A tyrosine on a helix near the target's C-terminus, with a lysine beside it and acidic residues just beyond, marks the site in question. The target is a nucleotidyltransferase from Bacteroides reticulotermitis, possibly just one domain of it, and the binder is an antibody Fv. All structures and binding effects here are computed, not measured.

Target sequence: MDKSKMKLITKLFEDIIEFNATHATDLFFGYCPHIRAVWFRGFAGGWNYKNDSPDLDFTFYYDGALASNPEKLNEVYKYMEDSK

Starting design: VH: EVQLQESGPSLVKPSQTLSLTCSVTGDSITNRFWSWIRKFPGNKLEYMGYISQLGFTYYHPSLKSRISITRDTSKNQHYLQLSSVTTEDTATYYCANRIPRYWGEGTLVTVSA VL: DIVLTQSPATLSVTPGDSVSLSCRASQSVSTKLHWYQQKSHESPRLLIKYATQSMSGIPSRFSGSGSGTDFTLSINSVETEDFGMYFCQQSLTDPLTFGGGTKLEIK

The two are predicted to dock like this:
């Protein structure tokens, strides 16, 4: 992962943690180094057994032949912005 | 408390570039999406576009050849430029966030010879 | 573009009446539909977010319902300060779009 993408992704993780601490929406994320990806799942109103279908669900490939356009990270920021 | 204020000329001649500034107080401009929305005579609203928290822009397809949305983080301002204006661009222009909870007061811009 | 069609275009009522304003989307917007009020010489005011979520400080007489393509803003017992324009707006798909508006006016 190049240095600029690393900084974008780590900042995004920090922003998600802060968002989850102050909002009812649960926004999950994970780091998958074996496929060079990070993933995101959001649950408006919070995750529970009655609300377990995500309304944000995608994977961002930061590297390799399937590398995603960096603009796709805007989808996570849109989700947080619209939940504020 | 977030507050937005538009500024710029109220009269622009056809073929010129319309330039507007949105000054933001109460939050850092890098913490939100910022958009421009205009209201035509007859109460029709158009979402012109936005600049994302990451600095990427989205423009309405009908405007994408003429519109530019930029920001200056040191001044906490974002900007609209609309080139090659015609009388059909006469509208009240608002700056706002993405689903706008926060709206500027609006500024009427008239395009007239 | 997702087209939002609001009806009726004009709604004439007496204070105390209860009314419903319709917004219909050309394709599903899930619950990402928002309602605004705009009075003369004012900026728009967000009333309802995500079809049903009332914003802080909005009177309880305003409520939203619907999902997918058919949405309703209900105003129970209209008050004189409620007269003005009402717009719906979708945030599912860029470009974000507004409905054509419903004018709520005194009968």

Numbering is sequential along each chain. Antibody residues are marked heavy or light, and unmarked residues are the target's. Each step is compared with the incumbent, the best design so far.

Problem: Should I prioritize heavy Phe33→Ala with heavy Arg98→Tyr?

Solution: No, predicted binding falls sharply. In the starting design, heavy Phe33 in CDR-H1 lies against Tyr77, Lys78 and Glu81, while heavy Arg98 in CDR-H3 forms a salt bridge with Asp82. With both the ring and the charge removed, the variant cannot be placed reliably, and the blame cannot be divided.

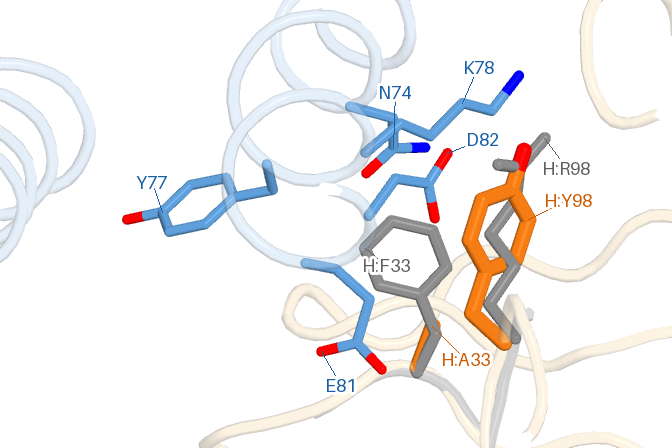
Heavy Phe33→Ala and heavy Arg98→Tyr are overlaid on the earlier pose near Tyr77, Lys78 and Asp82, with old side chains gray, new ones orange and target residues blue. Here and below, any dashes link polar atoms that lie close in one sampled model; the description keeps to bonds found in a majority of the models.

Problem: Is heavy Phe33→His with light Tyr50→Leu expected to keep, gain or lose binding?

Solution: It is likely to lose binding. Heavy His33, smaller and more polar, keeps Tyr77 but lets go of Lys78 and Glu81. Light Leu50 in CDR-L2 still touches Asp82, without the tyrosine's hydrogen bond to its backbone. New polar contacts elsewhere, including a salt bridge from light Lys32 to Asp82, apparently do not compensate.

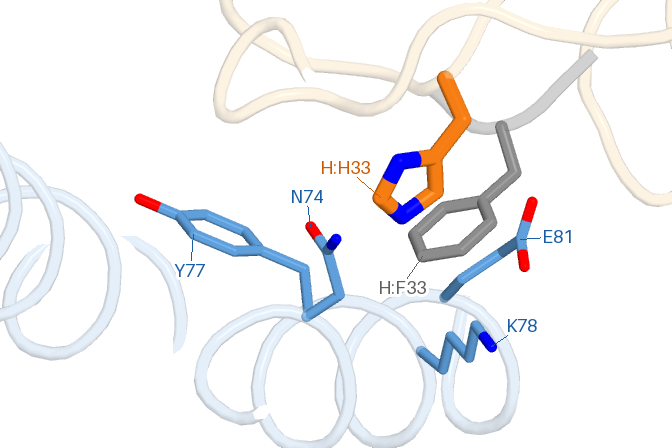
Heavy Phe33→His is shown with Tyr77, Lys78 and Glu81.

Problem: Claim: heavy Gln53→Tyr with light Thr52→Ser makes a better binder than the incumbent. Agree or disagree?

Solution: Disagree; it is predicted to bind worse. Heavy Tyr53 in CDR-H2 keeps the Tyr77 contact and adds Glu81, but heavy Asn97 loses its hydrogen bond to Glu81, and other contacts slip. Light position 52 has no lasting contact either way. The larger ring may unsettle its neighbours, though it is not tested alone.

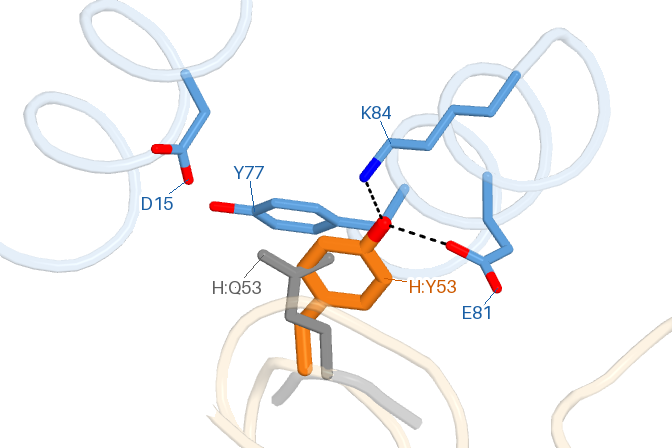
Heavy Gln53→Tyr is shown with Tyr77 and Glu81.

Problem: Does heavy Phe33→His with heavy Ile99→Pro compromise recognition of the target?

Solution: Yes, modelled recognition suffers badly. Heavy Ile99 rests against Asp82 in the incumbent, but the variant has no dependable pose. Proline may distort CDR-H3 just as histidine weakens the hold on the helix.

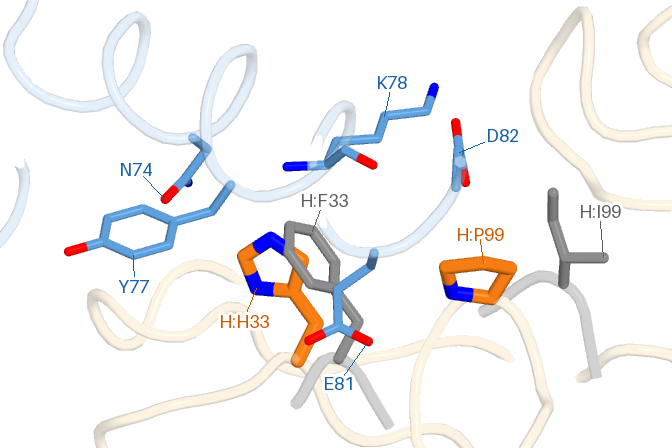
Heavy Phe33→His and heavy Ile99→Pro are shown with Tyr77, Lys78 and Asp82.

Problem: Is light Tyr50→Leu alone worth prioritizing?

Solution: Yes, predicted binding rises, and this becomes the incumbent. Leucine keeps contact with Asp82 but gives up the backbone hydrogen bond, and the antibody shifts. Some CDR-H1 contacts with Glu81 and Lys84 disappear, while heavy Thr30 and heavy Leu54 reach Lys11 and heavy Phe56 reaches Leu8. Engaging this second helix plausibly explains the gain. The result also points to histidine as the liability in the earlier pairing with this change.

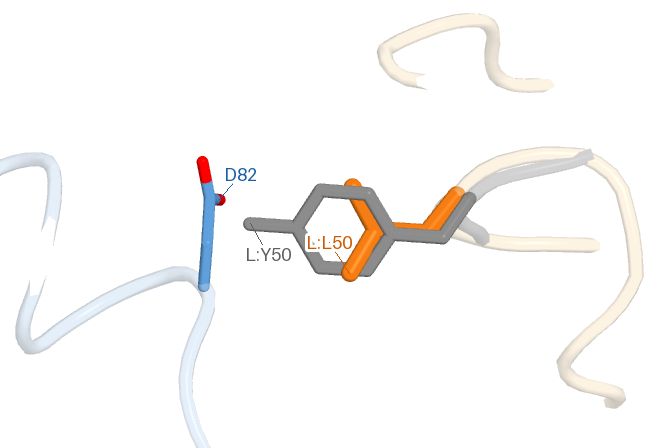
Light Tyr50→Leu is shown beside Asp82, with the old binder overlaid on the new pose.

Problem: Should I expect heavy Leu54→Tyr to keep, gain or lose binding?

Solution: It is likely to lose a great deal. Heavy Leu54 in CDR-H2 nestles among Leu8, Lys11, Leu73 and Tyr77, spanning both helices. Tyrosine retains only Leu8 and Tyr77, the pose moves, and heavy Phe56 leaves Leu8 and Pro70. Despite added contacts at Glu81 and Asp82, the ring seems too bulky for this spot.

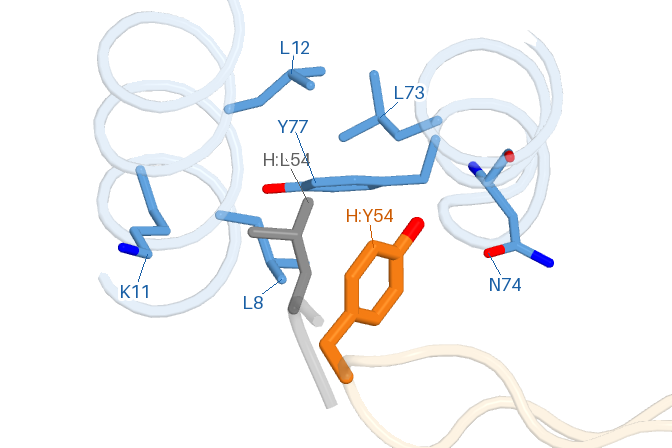
Heavy Leu54→Tyr is shown among Leu8, Lys11, Leu73 and Tyr77.

Problem: Claim: heavy Phe33→Asp improves on the incumbent. Agree or disagree?

Solution: Disagree; predicted binding is far worse. The phenyl ring lies against Tyr77 and Lys78, whereas aspartate holds on to nothing, even with that lysine nearby. The antibody shifts and heavy Leu54 loses Leu8 and Lys11. This position appears to need nonpolar surface more than a complementary charge.

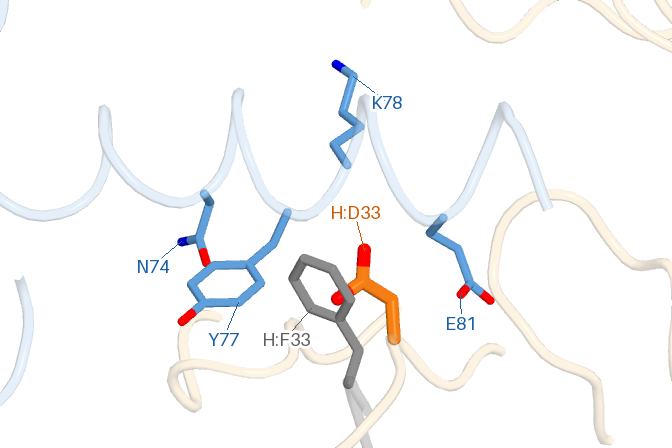
Heavy Phe33→Asp is shown with Tyr77 and Lys78.

Problem: Does heavy Gln53→Val with light Asp94→Glu compromise recognition?

Solution: No, computed recognition improves, and both changes carry forward. Heavy Val53 keeps the contact with Tyr77, and light Glu94 in CDR-L3 keeps the salt bridge to Lys78. Heavy Arg98 gains a salt bridge to Asp82 and no longer crowds the like charge of Lys78, although heavy Tyr50 loses its hydrogen bond to that lysine. Better charge pairing may be the benefit, but neither change can be credited alone.

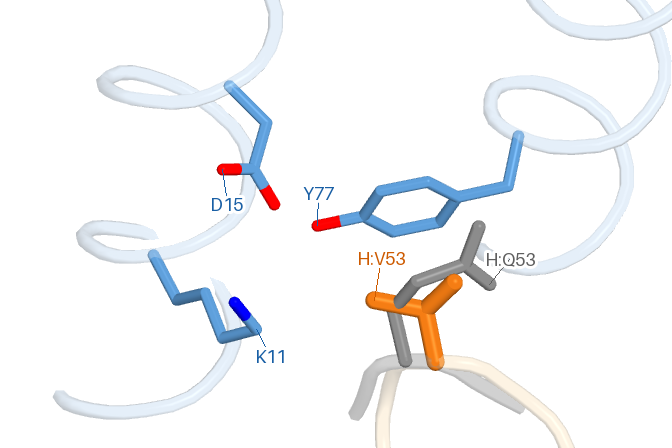
Heavy Gln53→Val is shown with Lys11, Asp15 and Tyr77.

Problem: Should light Val29→Ile be a priority?

Solution: There is no particular reason; predicted binding is about the same. Neither side chain at this CDR-L1 position engages the target steadily, so the incumbent stays.

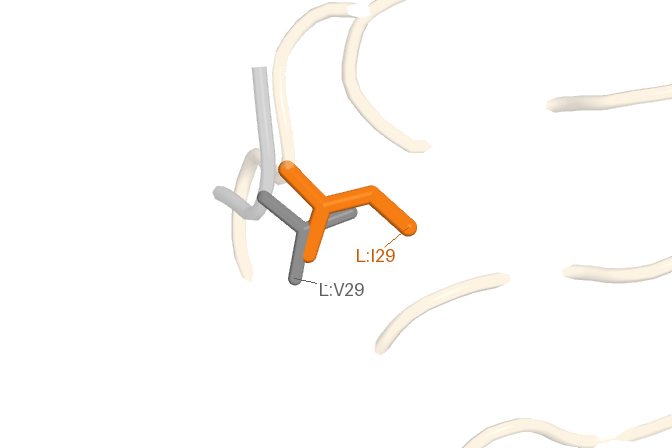
Light Val29→Ile is shown with no target residue close enough to draw.

Problem: Is heavy Val53→Ile with light Leu50→Tyr expected to keep, gain or lose binding?

Solution: A large loss is likely. Heavy Ile53 still meets Tyr77, and light Tyr50 regains its hydrogen bond to the Asp82 backbone. However, heavy Arg98 loses packing against Glu81, and heavy Arg32 comes close to the like-charged Lys84. The loss fits the earlier preference for light Leu50, though the isoleucine may contribute.

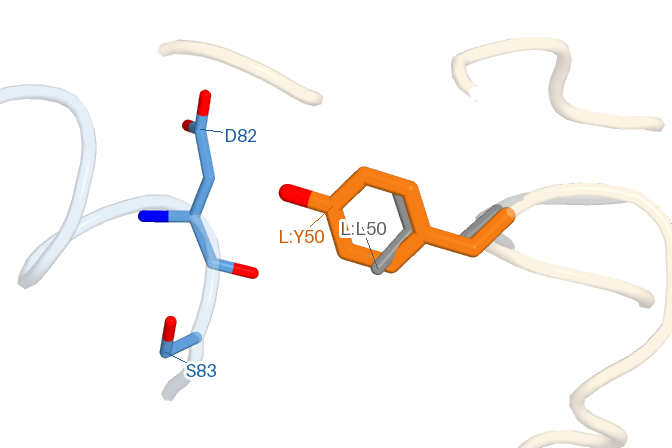
Light Leu50→Tyr is shown with Asp82 and Ser83, with the old binder overlaid on the new pose.

Problem: Claim: heavy Arg101→Asp with light Leu96→Tyr beats the incumbent. Agree or disagree?

Solution: Agree; it is predicted to bind better and takes over as incumbent. Heavy position 101 in CDR-H3 has no stable target contact before or after. Light Tyr96 in CDR-L3 newly grazes Lys78, and heavy Tyr50 recovers its hydrogen bond to that lysine. A better enclosed lysine, or less positive charge on the antibody, could help, but the contacts explain little.

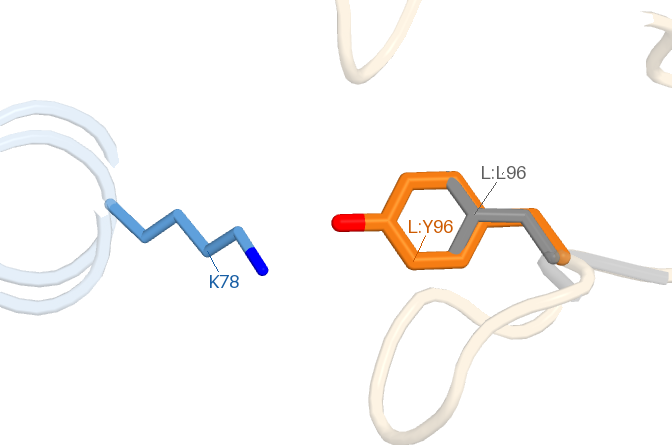
Light Leu96→Tyr is shown beside Lys78.

Problem: Does heavy Tyr50→Gln with heavy Ser52→His impair recognition?

Solution: Yes, modelled recognition is severely compromised. In CDR-H2, heavy Gln50 loses the hydrogen bond to Lys78, while heavy His52 keeps the bond to Asn74 and also presses against it. Either the missing tyrosine or crowding by histidine could be responsible.

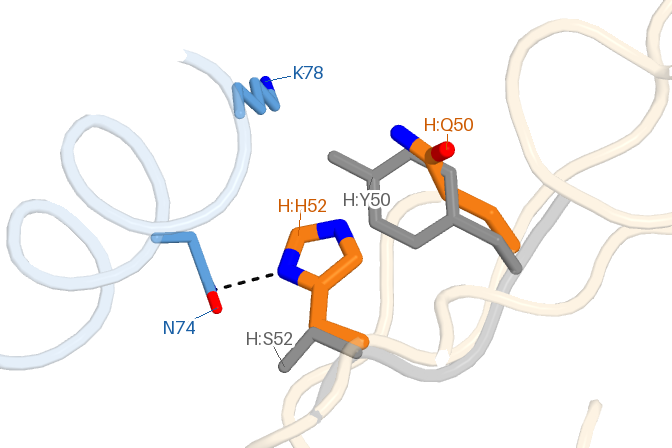
Heavy Tyr50→Gln and heavy Ser52→His are shown with Asn74 and Lys78.

Problem: Should I prioritize heavy Phe33→Tyr?

Solution: No, predicted binding falls. The ring keeps Tyr77 and Lys78 but trades packing against Asn74 for a hydrogen bond to its backbone. That bond may not repay the cost of burying a hydroxyl where a nonpolar ring fits.

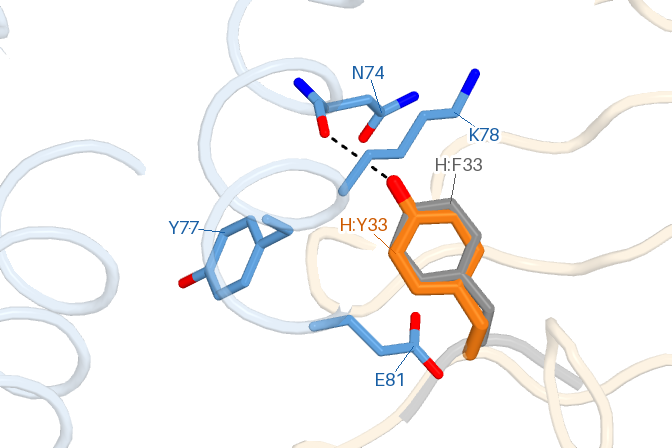
Heavy Phe33→Tyr is shown with Asn74, Tyr77 and Lys78.

Problem: Is heavy Ser52→Asp with heavy Arg98→Asn likely to keep, gain or lose binding?

Solution: It is expected to lose heavily. In the incumbent, heavy Ser52 hydrogen bonds to Asn74, and heavy Arg98 forms salt bridges with Glu81 and Asp82. The variant yields no trustworthy pose. Neutral asparagine cannot form those bridges, and aspartate adds a charge near Glu71, so both are suspects.

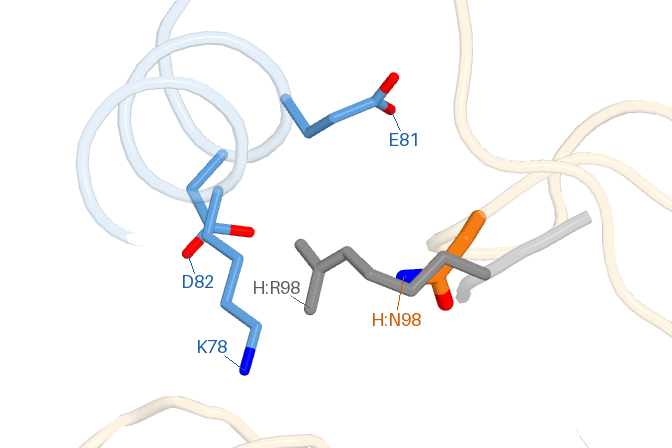
Heavy Arg98→Asn is shown with Lys78, Glu81 and Asp82.

Problem: Claim: heavy Leu54→Trp binds better than the incumbent. Agree or disagree?

Solution: Disagree; computed binding is far worse. Tryptophan keeps Leu8, Leu73 and Tyr77 and swaps Lys11 for Leu12. Those contacts alone hardly explain the drop, but, as with tyrosine, a large ring probably fits poorly between the helices.

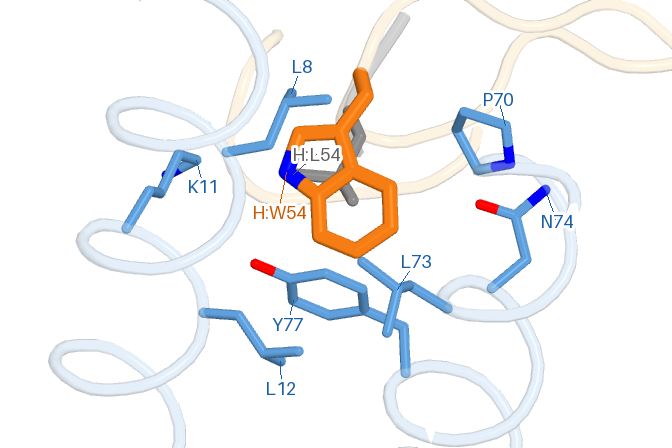
Heavy Leu54→Trp is shown among Leu8, Lys11, Leu12, Leu73 and Tyr77.

The best design overall carries heavy Gln53→Val and heavy Arg101→Asp, together with light Tyr50→Leu, light Asp94→Glu and light Leu96→Tyr. It is predicted to bind far better than the start, with a confidently modelled interface.

Final design: VH: EVQLQESGPSLVKPSQTLSLTCSVTGDSITNRFWSWIRKFPGNKLEYMGYISVLGFTYYHPSLKSRISITRDTSKNQHYLQLSSVTTEDTATYYCANRIPDYWGEGTLVTVSA VL: DIVLTQSPATLSVTPGDSVSLSCRASQSVSTKLHWYQQKSHESPRLLIKLATQSMSGIPSRFSGSGSGTDFTLSINSVETEDFGMYFCQQSLTEPYTFGGGTKLEIK

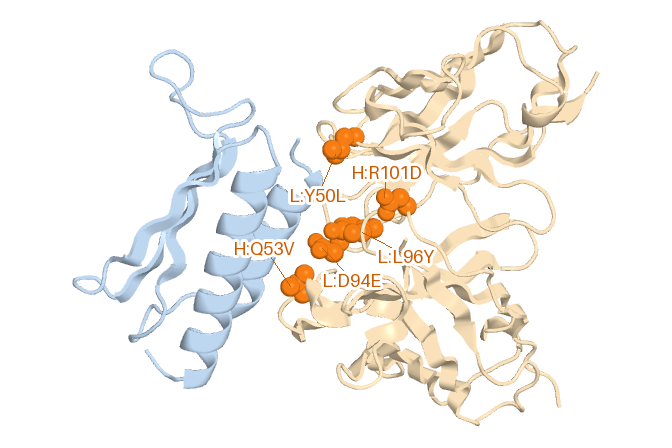
The final complex shows the target in pale blue and the binder in pale orange, with side chains that differ from the start as orange spheres.

The predictions favor a nonpolar core around Tyr77: a plain phenyl ring at heavy 33, a compact valine at heavy 53 and a leucine at heavy 54 spanning both helices, with heavy Phe56 covering Leu8 and Pro70. Around that core, the best design holds Asn74 with heavy Ser52, and Lys78 with heavy Tyr50 and light Glu94. The acidic pair Glu81 and Asp82 is met by positive charge from heavy Arg98 and light Lys32, with leucine preferred to tyrosine at light 50.

The predictions argue against polar replacements at heavy 33 and large rings at heavy 54. Replacing heavy Arg98, heavy Tyr50 or heavy Ser52 also looks risky, though each is tested only alongside another change. An extra hydrogen bond, on its own, is no sign of better predicted binding at this site.